The target is Mini-ribonuclease 3.

Target sequence: MKEIEMRMFNPALLAYIGDAVYELFIRTYLIGEGCLVAGELHKRAIGFVEAKSQARIVEKIFGLLTNEEKLVVKRGRNTKTSNTPKNAKIIEYKYATGFESLIGYLYLNNQIERLIEILKIIPTLYGMLYNKIQDI

Starting minibinder sequence: SEEDEKILKKLTQVNKAAAKKLNKALAKGIRSQAAAKGLSPEIIKEIIDAAKEGKKKLLALFTHMVYLMKQ

Structure prediction before any mutation:
């Protein structure tokens, strides 16, 4: 698969795949933290995967992205929607779509090492944003 | 240790469930969207095959990450 073709792939498809990949990562991370009870695992995973958190995360990591990765995020943020609410939730949804598009892109374009590099910083970043993880 | 064994067992369960979920997302999402964009069936198959190979690598790396977290 050529890299240019994957970049031009529909952002909604990329986000759809990225959602699944990201959820897998988060659940794996939480299990590694010792979260073995299914209900608690589900509950904690929601905090990571909700649009609000994804939007804040992608905003914080944007400067670490390559120009190509930034273009993928921007295309995902510009995904067309038939709903146009006048509140901050639409902006969060668009940014979250950009975040998931990036993950889907890296995965489908076989950039797995780069994908892991980005994913591994997210638990620490999430804790800093919400003060749930150790300050130290 | 006993804690490590519990974590590895749970991770195996999650990997199986996640692989099934990701396969569903790949089958549904790629086929419908790629076809709508006019991609040939051969190119669609290449995308699916690449995604399956990437999934194997992803799961292996995620498992290794958990192993390192417990060292």

All structures and outcomes here are computed predictions, with no lab measurement behind them.

## Variant 1: position 14

The swap V14->I lengthens a valine on the binder's first helix that rests against target R27 and I31. Predicted affinity improves, and this variant becomes the parent, the design on which further swaps are made. Isoleucine keeps both partners, and binder M65 gains a contact with target T28. The extra methyl group probably fills the same site more snugly.

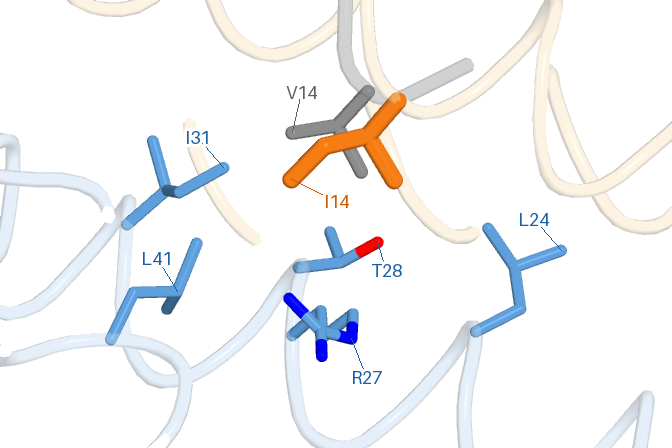
V14->I beside target R27 and I31, with the old side chain in gray, the new one in orange and target residues in blue. Throughout, dashed lines are the polar contacts of just the one model drawn; only those that persist from model to model count as bonds in the text.

## Variant 2: position 55

K55->R changes a second-helix lysine that lies against target Y107 and hydrogen-bonds to it through the backbone. The computed call is far worse, so the parent stays. The binder can no longer be placed reliably on the target. Arginine preserves the charge, which suggests that its broader tip is poorly accommodated in this particular parent, though no contact shows why.

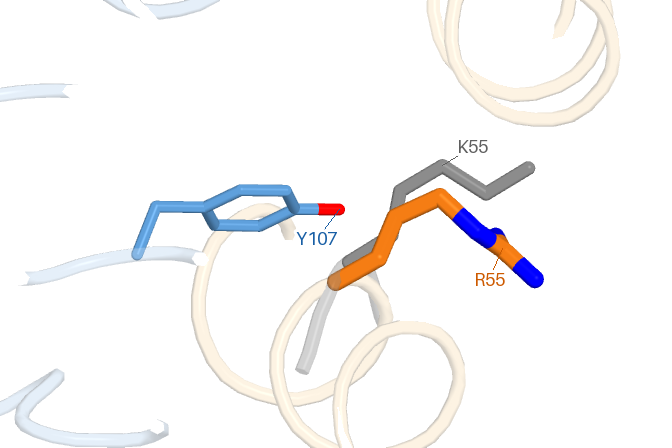
K55->R next to target Y107.

## Variant 3: positions 33 and 65

Q33->T/M65->Y replaces a glutamine that touches target F9 and a methionine lying across target F25, T28 and Y29. As modelled, the binder underperforms the parent by a wide margin. Its position is too uncertain to read new contacts. Threonine may lack reach, or tyrosine may be too rigid for the methionine's site, but the two effects cannot be separated.

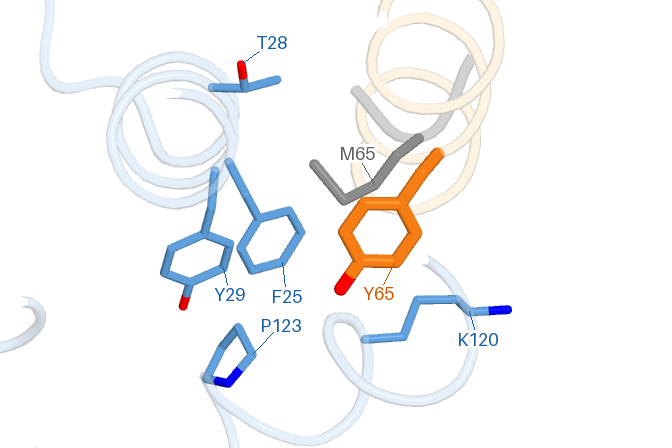
M65->Y among target F25, T28, Y29 and K120.

## Variant 4: positions 39 and 66

L39->M/V66->I alters a loop leucine that grazes target E5 and a second-helix valine seated on target T28 and G32. With both swaps, binding is expected to fall sharply relative to the parent. No dependable complex emerges. A helix can approach closely over a glycine, so isoleucine may be crowded there, although the loop swap could also be responsible.

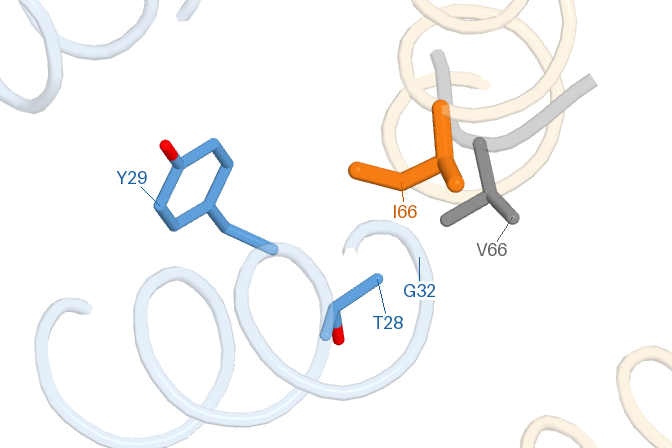
V66->I facing target T28, Y29 and G32.

## Variant 5: positions 28 and 58

In K28->F/L58->I, the outgoing lysine only brushes target Y16, while the leucine sits against target Y107 and I112. Against the target, this form is predicted to perform worse than the parent. Binder F28 finds no lasting partner, I58 keeps the leucine's two, and I30 gains target I17. These contacts do not explain the loss, although both new residues are generally less suited to helices than the old ones.

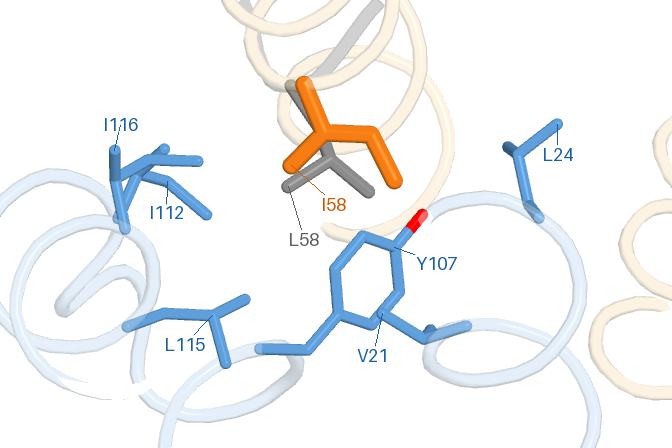
L58->I with target Y107, I112 and L115.

## Variant 6: position 33

Q33->E puts a negative charge on the first-helix side chain that meets target F9. Modelled affinity increases relative to the parent, and the swap is carried forward. Glutamate touches target F9 and L13 and hydrogen-bonds to the backbone of N10, while binder K37 stops packing against target M8. The likely benefit is a carboxylate that accepts a backbone hydrogen bond while its carbon stem covers nonpolar surface.

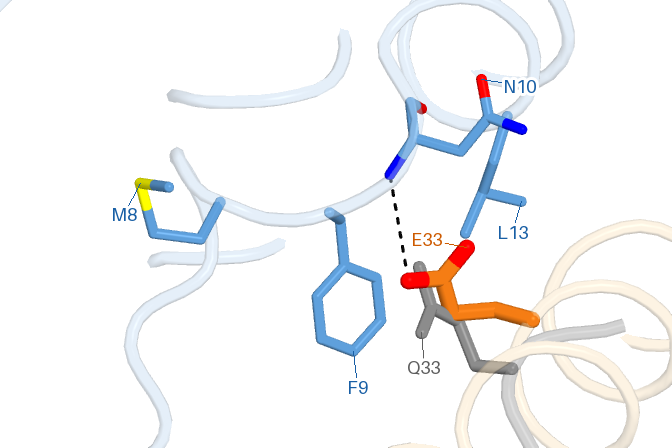
Q33->E near target M8, F9, N10 and L13.

## Variant 7: positions 3, 39 and 58

E3->W/L39->E/L58->R changes two binder residues without persistent target contacts, along with L58, which leans on target Y107. Predicted affinity is severely compromised. The prediction settles on no clear binding arrangement. A charged arginine in the largely nonpolar surroundings of position 58 is the most plausible cause, but that swap is not tested alone.

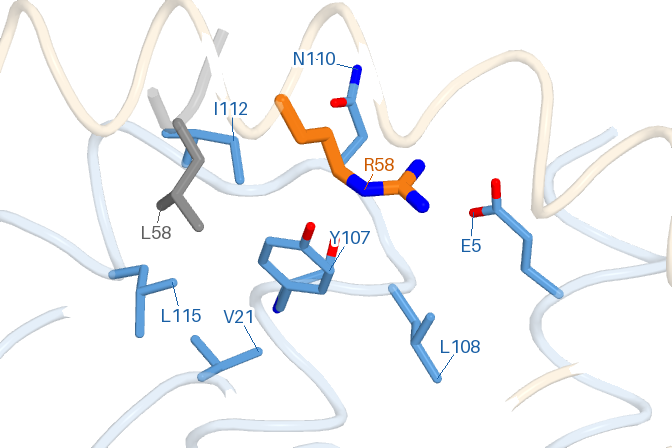
L58->R amid target V21, Y107, I112 and L115.

## Variant 8: position 61

L61->P replaces a second-helix leucine in contact with target I116. The call from the prediction is much worse. No trustworthy placement remains. Proline lacks the amide hydrogen that a helix needs, so it probably distorts the stretch carrying binder L58, F62 and M65, besides removing a hydrophobic contact.

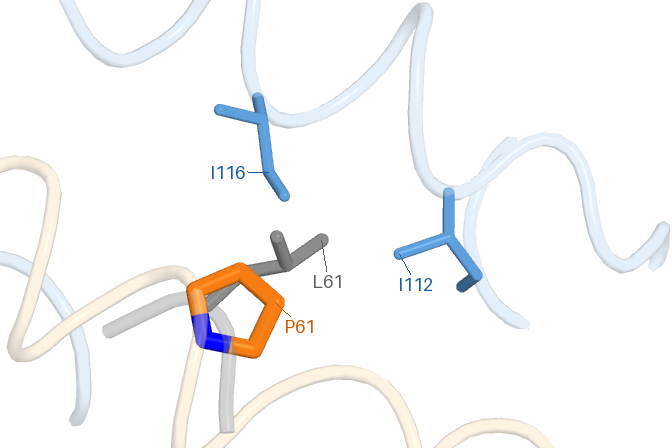
L61->P opposite target I112 and I116.

## Variant 9: positions 14, 22 and 62

I14->A/L22->Y/F62->Y alters three hydrophobic sites. Binder I14 meets target R27, I31 and L41; L22 meets target A20, V21 and Y107; and F62 sits among target L24, F25, T28, I116 and L119. When assessed computationally, the binder falls far short of the parent. The new contacts cannot be determined. Alanine may leave a gap, and either tyrosine may bury a hydroxyl without a partner.

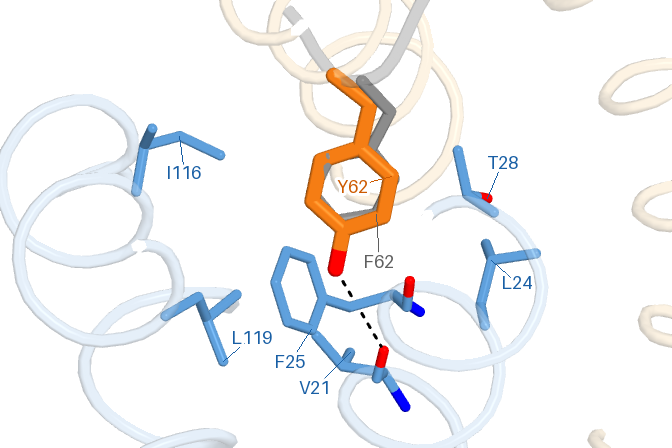
F62->Y surrounded by target L24, F25, T28, I116 and L119.

## Variant 10: position 22

L22->F alone puts an aromatic ring where leucine meets target A20, V21 and Y107. With this swap, binding is expected to drop far below the parent's. The binder has no well-defined position on the target. Since phenylalanine is also hydrophobic, size or shape is the likely problem, which would fit the earlier variant with tyrosine here too.

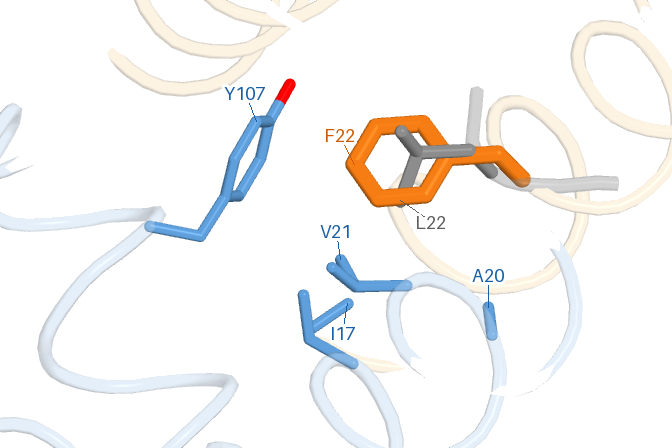
L22->F beside target I17, A20, V21 and Y107.

## Variant 11: positions 25, 26 and 66

A25->W/L26->F/V66->Y introduces three aromatic side chains. In the parent, A25 touches target Y16, L26 touches target I17 and Y107, and V66 touches target T28 and G32. This form is predicted to perform far worse against the target than the parent. Its docking is unresolved. The added bulk may hold the binder's helices away from the surface, though no single swap can be blamed.

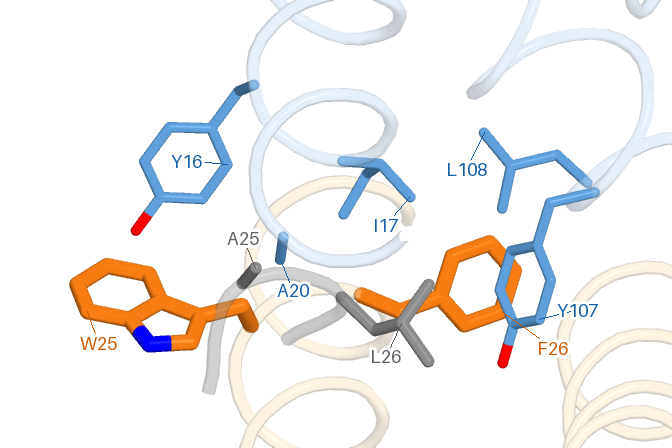
A25->W/L26->F near target Y16, I17 and Y107.

## Variant 12: position 33

E33->F replaces the glutamate that lies on target F9 and L13 and bonds to the N10 backbone. Computed affinity decreases steeply relative to the parent. The variant's own placement is unreliable. A phenyl ring cannot make the glutamate's hydrogen bond, but glutamine was tolerated without that bond, so ring bulk or lost polarity probably matters as well.

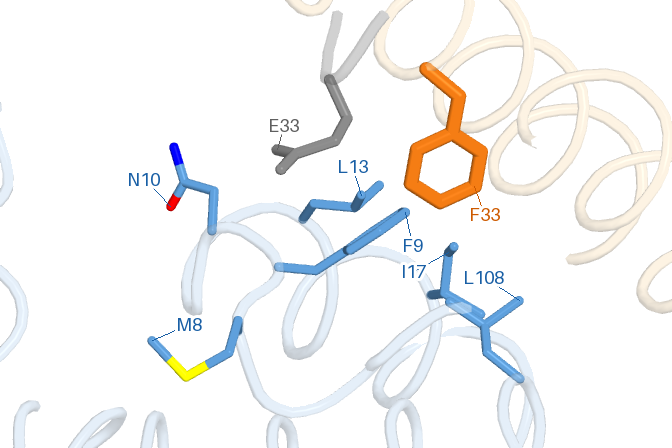
E33->F laid onto the parent's pose, near target F9, N10 and L13.

## Variant 13: positions 26 and 50

L26->V/A50->S shortens the leucine against target I17 and Y107 and adds a hydroxyl to a second-helix alanine with no regular target partner. Predicted affinity is improved, and both swaps join the parent. Binder V26 keeps only target I17, and S50 just reaches target N110. Binder I30, S32 and L39 gain target F9, L13 and I4, respectively. Binder K37 loses a hydrogen bond to the target M8 backbone, and M65 loses target T28. The smaller valine may let its neighbours settle closer, though serine could contribute.

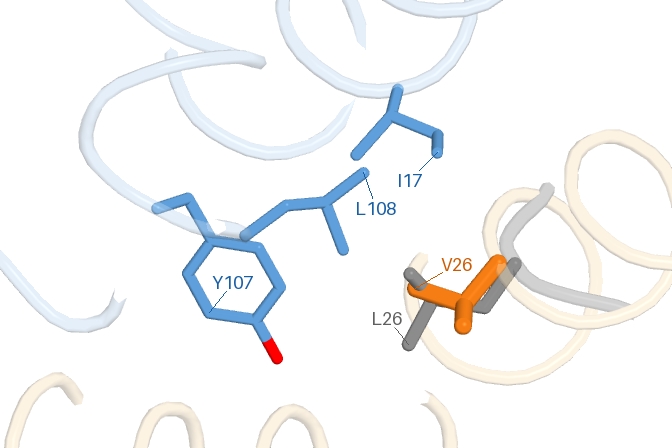
L26->V with target I17, Y107 and L108.

## Variant 14: positions 7 and 14

I7->E/I14->E puts charges in place of two first-helix isoleucines, I7 against target I31 and L36, and I14 against target R27 and I31. As modelled, the binder greatly underperforms the parent. E7 touches target L36 and V37 and hydrogen-bonds to the A38 backbone, while E14 only skims target R27, A38 and L41. Binder K10 loses target I31 and L36, and L11 moves from target T28 to L36. Binder N15 gains a hydrogen bond to target T28, and L22 gains target A20. The helix appears to shift off target I31, with the new polar bonds failing to repay the lost hydrophobic cover.

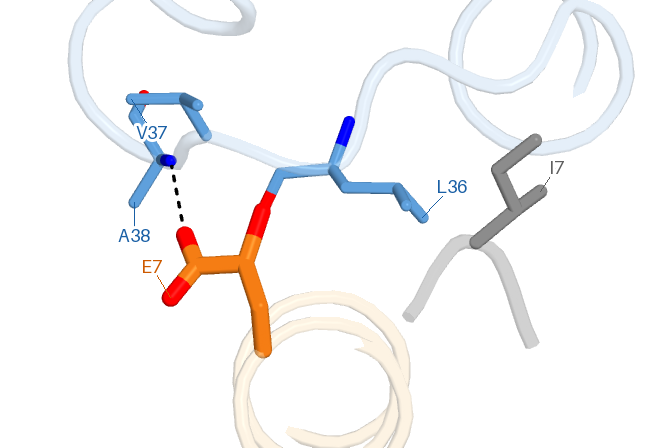
I7->E near target L36, V37 and A38, with the parent laid onto the variant's pose.

## Variant 15: positions 29 and 70

G29->V/K70->R changes two marginal contacts, a glycine near target F9 and L13 and a lysine near target G32. With these swaps, binding is expected to increase relative to the parent, and both are kept. V29 nestles against target F9, L13 and I17, and R70 hydrogen-bonds to the target G32 backbone. Binder L58 gains target V21, while I30 and S32 lose target F9 and L13, respectively. Filling the space over the glycine, adding the hydrogen bond, or both may explain the gain.

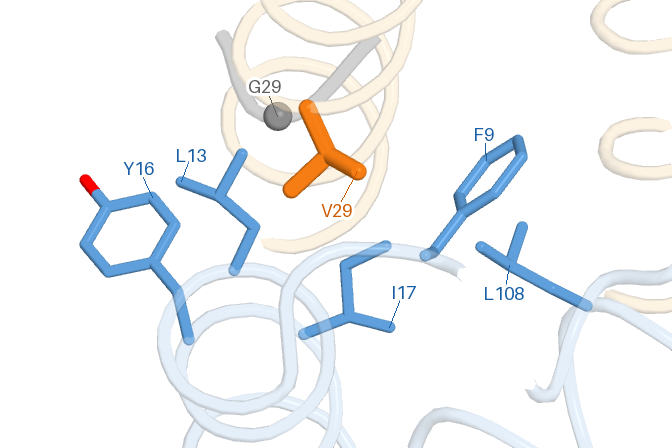
G29->V facing target F9, L13, Y16 and I17.

## Variant 16: positions 15, 18 and 55

In N15->Q/A18->G/K55->R, the outgoing asparagine grazes target L24, the alanine rests on it, and the lysine makes a backbone hydrogen bond to target Y107. Against the target, this form is predicted to perform better than the parent, and all three swaps are retained. Q15 and G18 touch target L24 only lightly, while R55 keeps the bond and also lies against Y107. Binder L11, L58 and V66 lose target I31, V21 and T28, respectively. The contacts do not clearly explain the gain. K55->R alone was strongly disfavored in variant 2, so its effect seems to depend on the accompanying or intervening swaps.

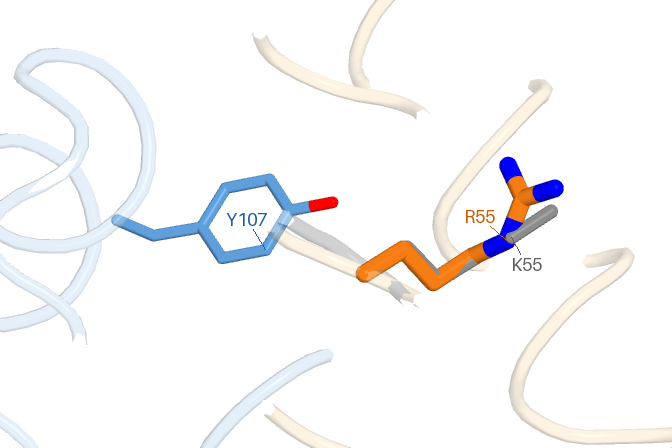
K55->R alongside target Y107.

## The resulting design

Variant 16 is the best overall, with a confidently modelled interface and far better predicted binding than the start. It carries V14->I/N15->Q/A18->G/L26->V/G29->V/Q33->E/A50->S/K55->R/K70->R.

Final sequence: SEEDEKILKKLTQIQKAGAKKLNKAVAKVIRSEAAAKGLSPEIIKEIIDSAKEGRKKLLALFTHMVYLMRQ

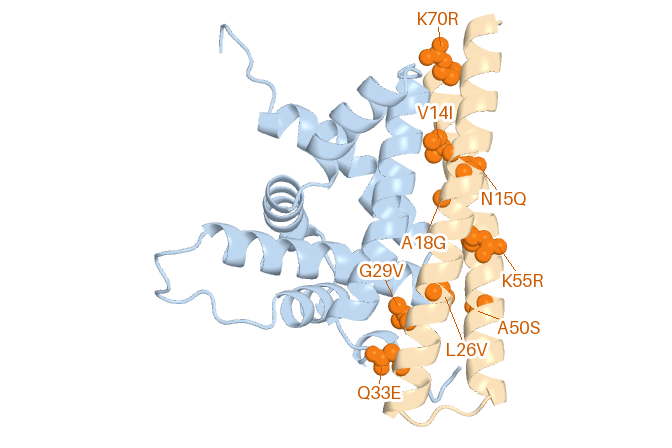
The whole final complex, with the target in pale blue, the binder in pale orange and side chains that differ from the start as orange spheres.

## What the target wants

The predictions favor two helices with closely fitted hydrophobic faces. On the binder's first helix, that means aliphatic side chains: isoleucines at 7 and 14 over target I31, leucine at 22 against target A20, V21 and Y107, and valines at 26 and 29 near target I17, each introduced alongside another swap. On the second helix, L58, L61, F62, M65, V66 and M69 cover the target surface around F25, Y29, G32, I112 and I116. No variant that altered this row improved on its parent.

Around that core, the predictions favor specific polar contacts, most clearly glutamate at binder position 33 bonding to the target N10 backbone. The best design also has salt bridges from binder K21 and K57 to target E23 and E113, backbone bonds from binder A51 and R55 to target Y107, and a bond from binder R70 to the target G32 backbone.

In the binder, the predictions argue against phenylalanine at 22 or 33, proline at 61, and paired acidic residues at 7 and 14. Charge at 58 and extra bulk at 25, 26, 62, 65 or 66 are suspect, though seen only in combined swaps. Arginine at 55 needs to be judged afresh in each new parent.